# Tuning an antibody against a peptidase MA-like protein

The target is a peptidase MA-like domain-containing protein from Thermotogales: MGVRILNDLPEIAVHNIQEFLLETGLTLPPTPVVIYEAESLDEFHRLTGKPYSIGGVYSDFQIVIQPVQILKRKGVFIQVLTHELLHWILYGLEEKYQEPLISWWLGLRKDESFTHYLDLNYNGDLALFVRLHWKDQRIPPR

The starting binder is an antibody Fv: VH: QVQLVQSGAEVKKPGASVKVSCKAFGYTFTRYWIHWVRQAPGQGLEWVGWIIPFTGDTRYAQKFQGRVTMTRDTSISTAYMELSRLRSDDTAVYYCARGGRQSPEEFDSWGQGTMVTVSS VL: DIQMTQSPSSVSASVGDRVTIACQASQYVYRYLNWYQQRPGKAPQLLIYAASNLQSGVPSRFSGSGSGTDFTLTINSLQPEDFATYYCQQGNDLPWTFGGGTKLEIK

Predicted starting complex, target first:
Amino acid sequence: MGVRILNDLPEIAVHNIQEFLLETGLTLPPTPVVIYEAESLDEFHRLTGKPYSIGGVYSDFQIVIQPVQILKRKGVFIQVLTHELLHWILYGLEEKYQEPLISWWLGLRKDESFTHYLDLNYNGDLALFVRLHWKDQRIPPR
Amino acid sequence: QVQLVQSGAEVKKPGASVKVSCKAFGYTFTRYWIHWVRQAPGQGLEWVGWIIPFTGDTRYAQKFQGRVTMTRDTSISTAYMELSRLRSDDTAVYYCARGGRQSPEEFDSWGQGTMVTVSS
Amino acid sequence: DIQMTQSPSSVSASVGDRVTIACQASQYVYRYLNWYQQRPGKAPQLLIYAASNLQSGVPSRFSGSGSGTDFTLTINSLQPEDFATYYCQQGNDLPWTFGGGTKLEIK
């Protein structure tokens, strides 16, 4: 398989991750993530089943991204990489909240509805929100 | 309604230090990075560095390394830049600006600027 | 460091004119190129980000184009409030660097 493993994270992505961990109170997942750079758009589609409009995919502790040069030409390399890394960090969060939280936290949406929701229901405490919606905490003992 | 309000003009002698403040209004201070950019009279713009308000982490342009310190106080939504061992070529307007987490290089709101004059 | 070269350094134009400002990067910056407007005595304001995207509230007479090393800011149907200095800025590599500016004057 001609898939390349991405070994170095961009400085801005590292800062975004550190900031997110601190704000959510999370630590890095116990299972590491492997980041594959596809050799072409065709390979990306073959590996992920996603249309070319999707720059990266996280699934089960693996991230596949389009070729880095292509993502940089589109101006979205940092955004795509960080977005998928946040899915990895949020592996235990209820699925329905992952994309809304990530999009809001990264500033990809301009509306303030999630901010208002956090303020009203959690006194603005993102760490509390994440803790209360973590799947392991909500699965009752058998 | 995003607004960055800076402290007033400063006149300093060579060898002194200056500390400029930048207070944020109209947004959550810890959700954006704060940059400092300076402009010498009649000249262009020069990036000095950033501070990440939530973590306090900083990055400085190499020409300022060792002379600049950026700090913040999140309780009052305020960022600070201190420049030490001032020389006459540090005379400039110093701006704070904010950038988003994903594209911190896009300075989408700026303070009004603080004139720092260094003269003997 | 990546050097940003703007041309022209100044331009005189009349209201209603079309004005084009060029910016060249000394190294490939992909689409990490922003444009700022600075009116006399004021702070810069973001006009265009990522080469071609208009910042919220910026009139549609402004447009940006280019990628890689060569970029252009175009102002269609120049208005009196457009008399300012314009700066390009690359965001690909630290330190982020600005062009020398283009002063747009009414004639």
């Amino acid at each position: 398989m001609g898939v390349r493993i991405l070994n170095d994270l961009p400085e801005i992505a590292v800062h975004n991750i550190q900031e997110f961990l601190l704000e959510t109170g999370l630590t890095l997942p116990p299972t590491p993530v492997v980041i594959y750079e596809a050799e072409s758009l065709d390979e990306f589609h073959r590996l992920t089943g996603k249309p070319y409009s999707i720059g990266g995919v996280y699934s089960d502790f693996q991230i596949v991204i389009q070729p880095v040069q292509i993502l940089k030409r589109k101006g979205v390399f940092i955004q795509v990489l960080t977005h998928e890394l946040l899915h990895w960090i949020l592996y235990g969060l209820e699925e329905k909240y992952q994309e809304p939280l990530i999009s809001w936290w990264l500033g990809l949406r301009k509306d303030e509805s999630f901010t208002h929701y956090l303020d009203l229901n959690y006194n603005g405490d993102l760490a509390l929100f994440v803790r209360l919606h973590w799947k392991d905490q909500r699965i009752p003992p058998r | 309604q995003v607004q960055l309000v800076q402290s007033g003009a400063e006149v300093k002698k060579p060898g002194a230090s200056v500390k400029v403040s930048c207070k944020a209004f109209g947004y959550t201070f810890t959700r954006y990075w704060i940059h400092w950019v300076r402009q010498a009279p009649g000249q262009g713009l020069e990036w000095v560095g950033w501070i990440i308000p939530f973590t306090g982490d900083t990055r400085y342009a190499q020409k300022f390394q060792g002379r600049v310190t950026m700090t913040r106080d999140t309780s009052i939504s305020t960022a600070y830049m201190e420049l030490s061992r001032l020389r006459s070529d540090d005379t400039a307007v110093y701006y704070c600006a904010r950038g988003g987490r994903q594209s911190p290089e896009e300075f989408d709101s700026w303070g009004q600027g603080t004139m720092v004059t260094v003269s003997s | 460091d990546i050097q940003m070269t703007q041309s022209p350094s100044s331009v005189s134009a009349s209201v209603g004119d079309r004005v084009t400002i060029a910016c060249q990067a000394s190294q490939y910056v992909y689409r990490y190129l922003n444009w700022y407007q600075q009116r006399p005595g004021k702070a810069p304001q973001l006009l265009i980000y990522a080469a071609s995207n208009l910042q919220s509230g910026v009139p549609s007479r402004f447009s940006g184009s280019g990628s890689g090393t060569d970029f252009t800011l175009t102002i269609n149907s120049l208005q009196p409030e457009d008399f300012a200095t314009y700066y390009c800025q690359q965001g690909n590599d630290l330190p982020w660097t600005f062009g020398g500016g283009t002063k747009l004057e009414i004639k």

The site is mostly helical. One stretch presents Ile12 and His15 among the acidic Glu11, Glu19 and Glu23. Another carries the basic Lys72, Arg73 and Lys74, and a third the hydrophobic Trp104, Trp105 and Leu106.

Antibody residues are prefixed H: (heavy) or L: (light) and numbered sequentially along each chain; target residues have no prefix. Each mutant is compared with the baseline, the best design so far. All structures and outcomes here are computed, not measured.

## 1. H:Arg31→Met + L:Arg31→Glu

This pair is predicted to bind far more weakly than the starting design. In the baseline, H:Arg31 in CDR-H1 forms a salt bridge with Glu23 and rests against Trp104, while L:Arg31 in CDR-L1 only grazes the basic stretch. Methionine cannot form that bridge, but the mutant has no reliable modelled pose, and either mutation could be responsible.

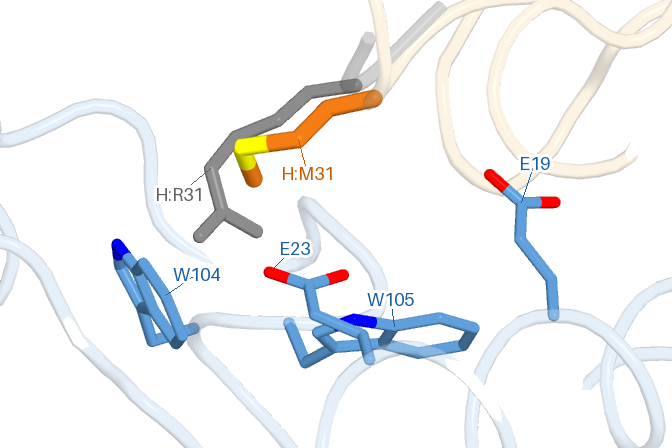
H:Arg31→Met overlaid on the baseline pose, with the old side chain in gray, the new one in orange, and target residues Glu19, Glu23, Trp104 and Trp105 in blue. These views use one predicted model apiece and draw its polar contacts as dashes; the text goes by what most predictions agree on, which may be fewer bonds.

## 2. H:Arg31→Lys + H:Phe54→Leu

Predicted binding is much weaker with these two mutations. Lysine keeps arginine's charge but lacks its flat, hydrogen-bonding guanidinium group. Leucine removes the CDR-H2 ring that lies across Glu19, Leu22 and Glu23. The mutant cannot be placed with confidence, and the two effects cannot be separated here.

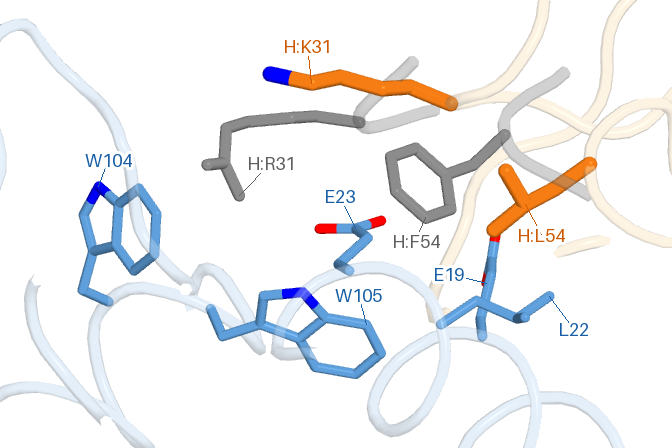
H:Arg31→Lys + H:Phe54→Leu with target residues Glu19, Leu22, Glu23, Trp104 and Trp105.

## 3. H:Gln102→Ala

The alanine mutant is predicted to bind far more tightly and becomes the baseline. Glutamine at this CDR-H3 position touches Gln79 and Leu106; alanine keeps only Gln79. Meanwhile, L:Arg31 gains contact with Arg73, and L:Tyr32 with Lys72. Trimming the side chain may let the light chain settle closer to the target.

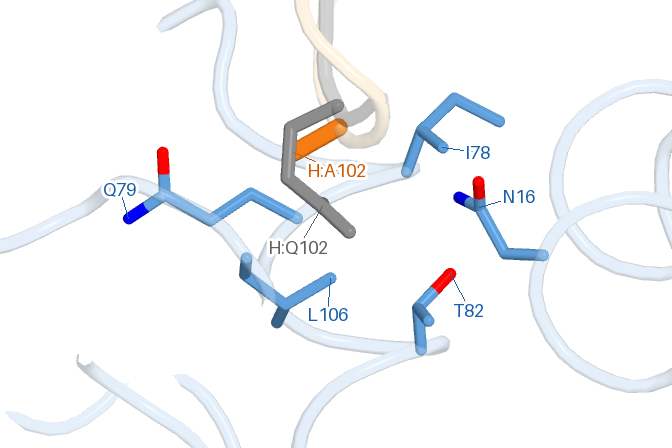
H:Gln102→Ala among target residues Asn16, Ile78, Gln79, Thr82 and Leu106.

## 4. H:Arg31→Glu

With glutamate here, the antibody is predicted to bind far more weakly. In the current baseline, H:Arg31 lies against Trp104 and hydrogen-bonds to its backbone. No dependable pose emerges for the mutant, but glutamate cannot donate that bond, and its charge probably suits this acidic neighbourhood poorly.

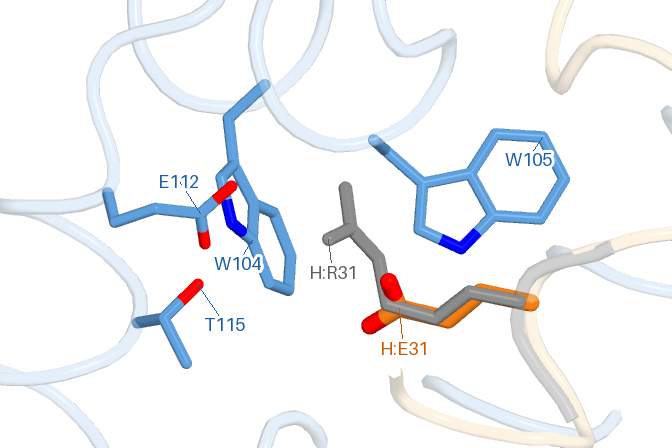
H:Arg31→Glu overlaid on the baseline pose, with target residues Trp104, Trp105, Glu112 and Thr115.

## 5. H:Trp33→His

Swapping this tryptophan for histidine sharply weakens predicted binding. H:Trp33 in CDR-H1 does two jobs, covering Ile12 and His15 while hydrogen-bonding to Glu19. Histidine's smaller ring probably cannot do both, although the mutant's placement is too uncertain to confirm this.

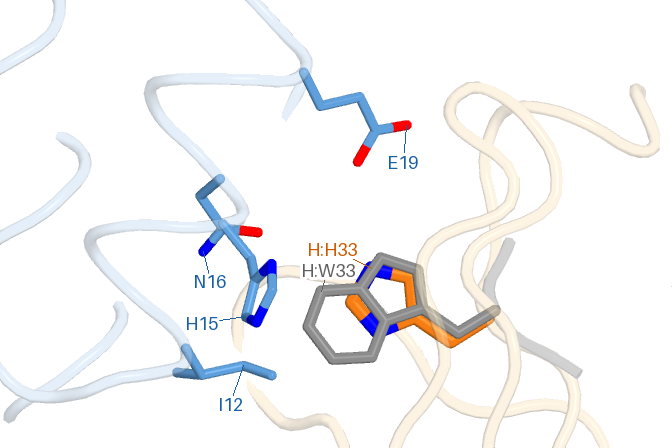
H:Trp33→His beside target residues Ile12, His15, Asn16 and Glu19.

## 6. H:Arg31→Phe + H:Arg101→Tyr

This doubly aromatic mutant is predicted to bind much more weakly. H:Arg101 in CDR-H3 ties two parts of the site together: it forms salt bridges with Glu19 and Glu23, leans on Trp105 and hydrogen-bonds to that residue's backbone. Its own backbone bonds to Asn16.

Tyrosine cannot replace the salt bridges, nor can phenylalanine reproduce the side-chain hydrogen bonding of H:Arg31. Both losses are plausible causes, but there is no trustworthy pose to inspect.

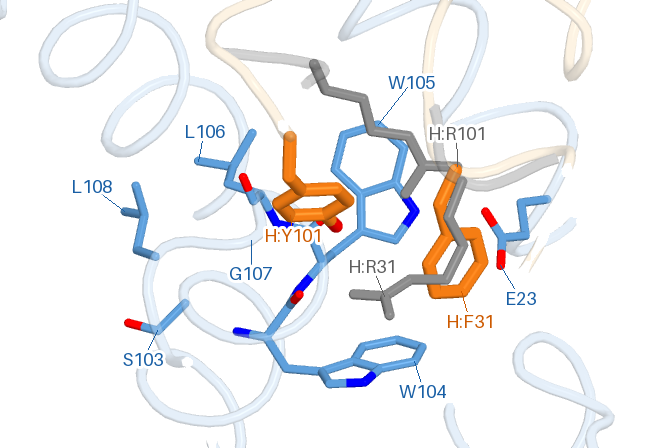
H:Arg31→Phe + H:Arg101→Tyr overlaid on the baseline pose, with target residues including Glu23, Trp104, Trp105 and Leu106.

## 7. H:Phe54→Leu

On its own, leucine is predicted to tighten binding, and it joins the baseline. It retains contact with Glu19 and Leu22 but gives up Glu23. Nearby, H:Trp33 gains packing against Glu19, and H:Asp57 against His15, so a smaller side chain may help its neighbours seat. This points to lysine as the likelier problem in mutant 2, though the background differs.

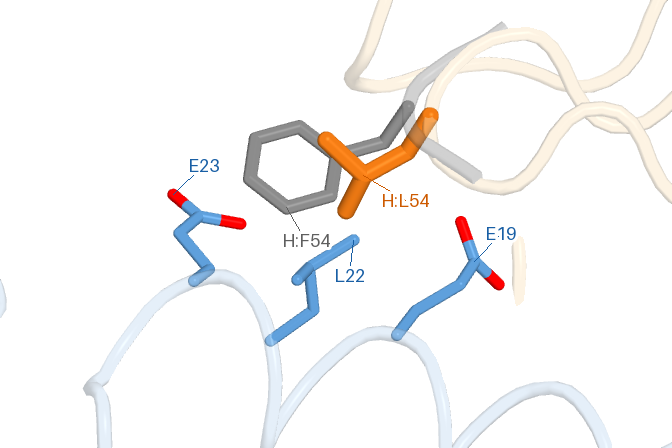
H:Phe54→Leu beside target residues Glu19, Leu22 and Glu23.

## 8. L:Asn92→Asp

Aspartate leaves predicted binding about the same, so the baseline stands. Neither residue at this CDR-L3 position makes lasting contact with the target. Elsewhere, H:Arg59 loses its packing against Glu11, at no evident cost.

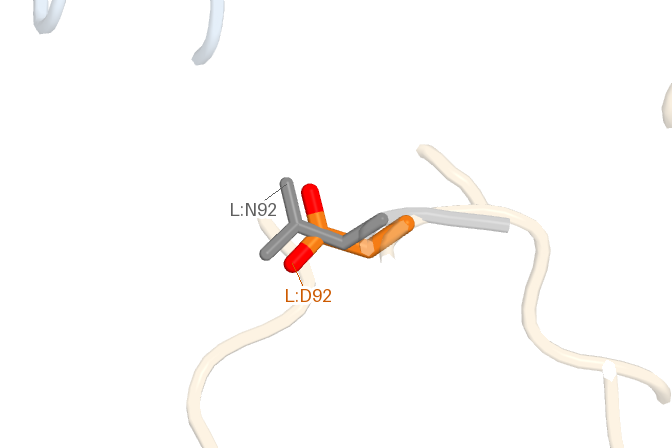
L:Asn92→Asp, with no target residue close enough to draw.

## 9. H:Arg59→Asn

The asparagine mutant is predicted to bind more weakly. H:Arg59 in CDR-H2 lies against Glu11 and forms a salt bridge with it, whereas asparagine makes only a hydrogen bond. A short, neutral partner seems a poorer match for this carboxylate.

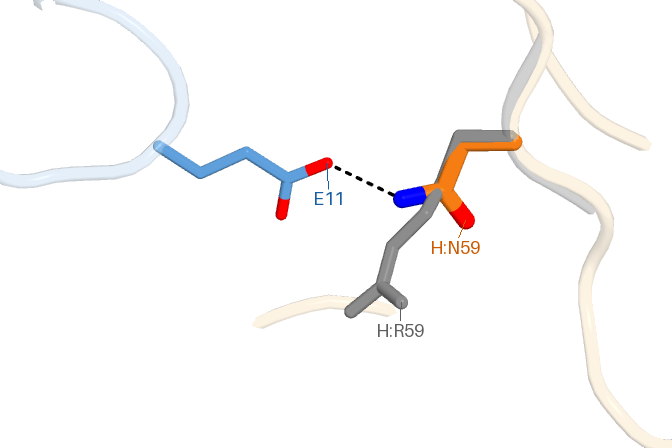
H:Arg59→Asn with target residue Glu11.

## 10. L:Arg31→Gly

Glycine gives tighter predicted binding and is carried forward. The arginine sits against Arg73 and Lys74, putting like charges together. Glycine instead makes a backbone-to-backbone hydrogen bond with Lys72. That bond and relief from repulsion probably outweigh the packing lost at H:Thr55, H:Arg59 and L:Tyr30.

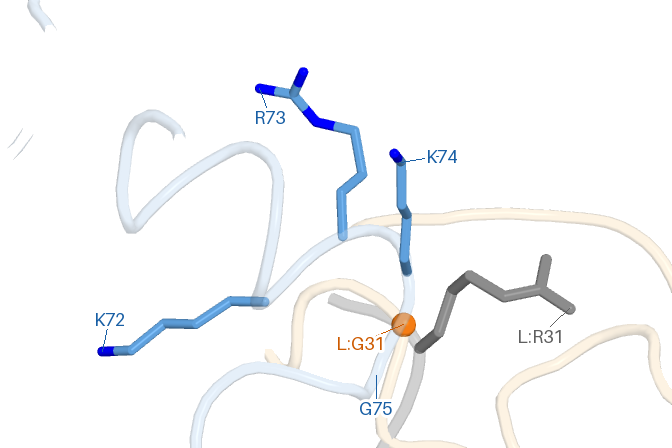
L:Arg31→Gly beside target residues Lys72, Arg73, Lys74 and Gly75.

## 11. H:Ile52→Ser

With serine here, the antibody is expected to bind far more weakly. H:Ile52 in CDR-H2 fits against His15 and Glu19. Serine hydrogen-bonds to Glu19, as H:Thr55 now does, but H:Trp33 loses its hold on both Ile12 and Glu19. Isoleucine's bulk may brace the tryptophan, a role the new polar contacts do not appear to replace.

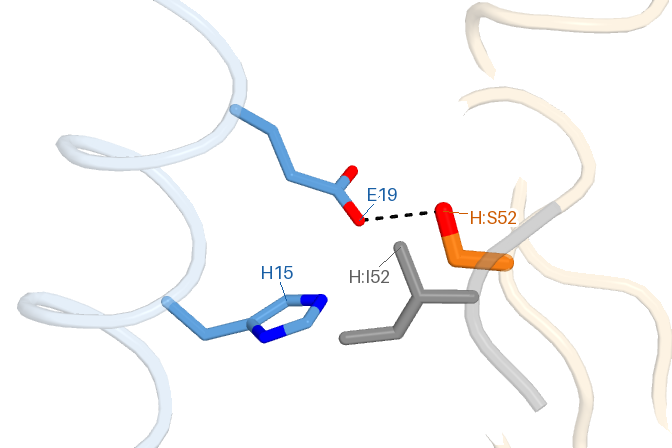
H:Ile52→Ser with target residues His15 and Glu19.

## 12. H:Leu54→Ile + H:Gly100→Asn

Together these mutations are predicted to tighten binding, and both enter the baseline. Isoleucine keeps the Glu19 contact but drops Leu22. In CDR-H3, where glycine has no stable contact, asparagine hydrogen-bonds to the backbone of Leu106. H:Thr55 and H:Arg101 also gain packing against Glu19. The added bond is an appealing explanation, but neither mutation is tested alone.

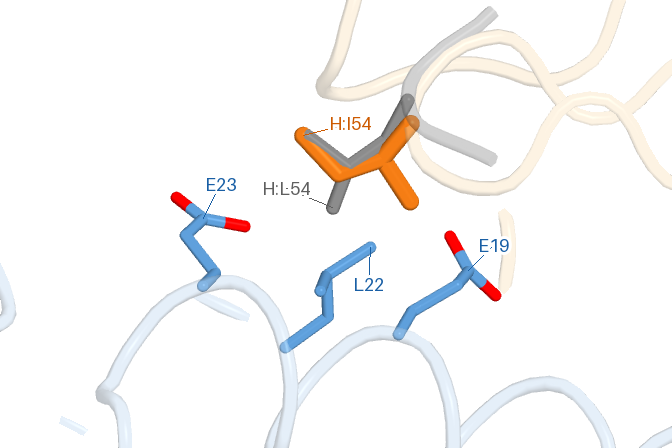
H:Leu54→Ile beside target residues Glu19, Leu22 and Glu23.

## 13. H:Thr55→Tyr + L:Tyr30→Glu

Modelled binding falls steeply with this pair. The new H:Tyr55 keeps threonine's contact with Glu19 and adds hydrogen bonds to His15 and Gln18. L:Tyr30 rests on Gln69 and Lys72; its replacement hydrogen-bonds to the first and still touches the second. These contacts do not explain the loss.

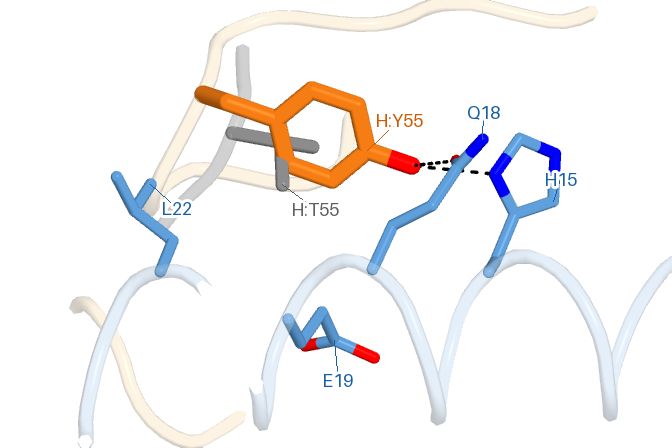
H:Thr55→Tyr among target residues His15, Gln18, Glu19 and Leu22.

## 14. L:Tyr30→Thr + L:Gly31→Asn

This CDR-L1 mutant is predicted to bind far more weakly. Threonine touches Lys72 and bonds to its backbone, but loses Gln69. Asparagine trades glycine's bond with Lys72 for packing against Arg73 and a bond to that residue's backbone. H:Ala102 also loses Gln79, suggesting a shifted fit that either mutation could cause.

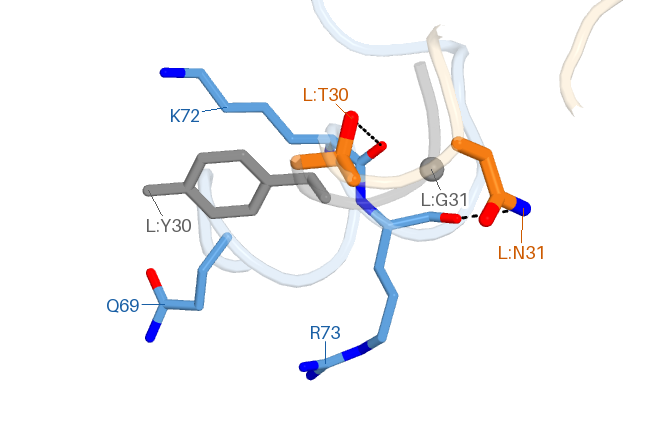
L:Tyr30→Thr + L:Gly31→Asn with target residues Gln69, Lys72 and Arg73.

## What this target wants

The best design is mutant 12, which has a confidently modelled interface and is predicted to bind far more tightly than the start. Relative to that start, it carries H:Phe54→Ile + H:Gly100→Asn + H:Gln102→Ala + L:Arg31→Gly.

Its sequence is: VH: QVQLVQSGAEVKKPGASVKVSCKAFGYTFTRYWIHWVRQAPGQGLEWVGWIIPITGDTRYAQKFQGRVTMTRDTSISTAYMELSRLRSDDTAVYYCARGNRASPEEFDSWGQGTMVTVSS VL: DIQMTQSPSSVSASVGDRVTIACQASQYVYGYLNWYQQRPGKAPQLLIYAASNLQSGVPSRFSGSGSGTDFTLTINSLQPEDFATYYCQQGNDLPWTFGGGTKLEIK

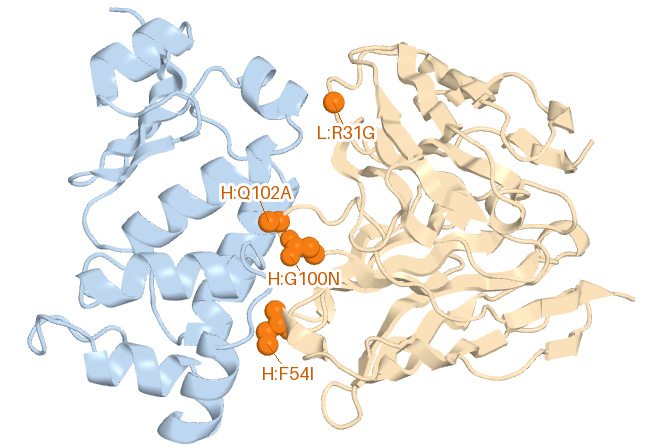
The final complex, with the target in pale blue, the binder in pale orange, and side chains that differ from the start as orange spheres.

The predictions favor arginines facing the acidic helix and the neighbouring tryptophans: H:Arg59 at Glu11, H:Arg31 at Trp104 and probably H:Arg101 at Glu19, Glu23 and Trp105. They also favor the bulk of H:Trp33 and H:Ile52 against His15 and Glu19, with an aliphatic residue at H:54.

Small residues are preferred at H:102, by Gln79, and at L:31, by the basic stretch. H:Asn100, H:Thr55 and L:Tyr30 look worth keeping, although their evidence, like that for H:Arg101, comes only from paired mutations.

The predictions argue against removing those heavy-chain charges, shrinking H:Trp33 or H:Ile52, or placing arginine beside Arg73 and Lys74. Extra hydrogen bonds alone are a poor guide, since several mutants gain them and are still predicted to bind much more weakly.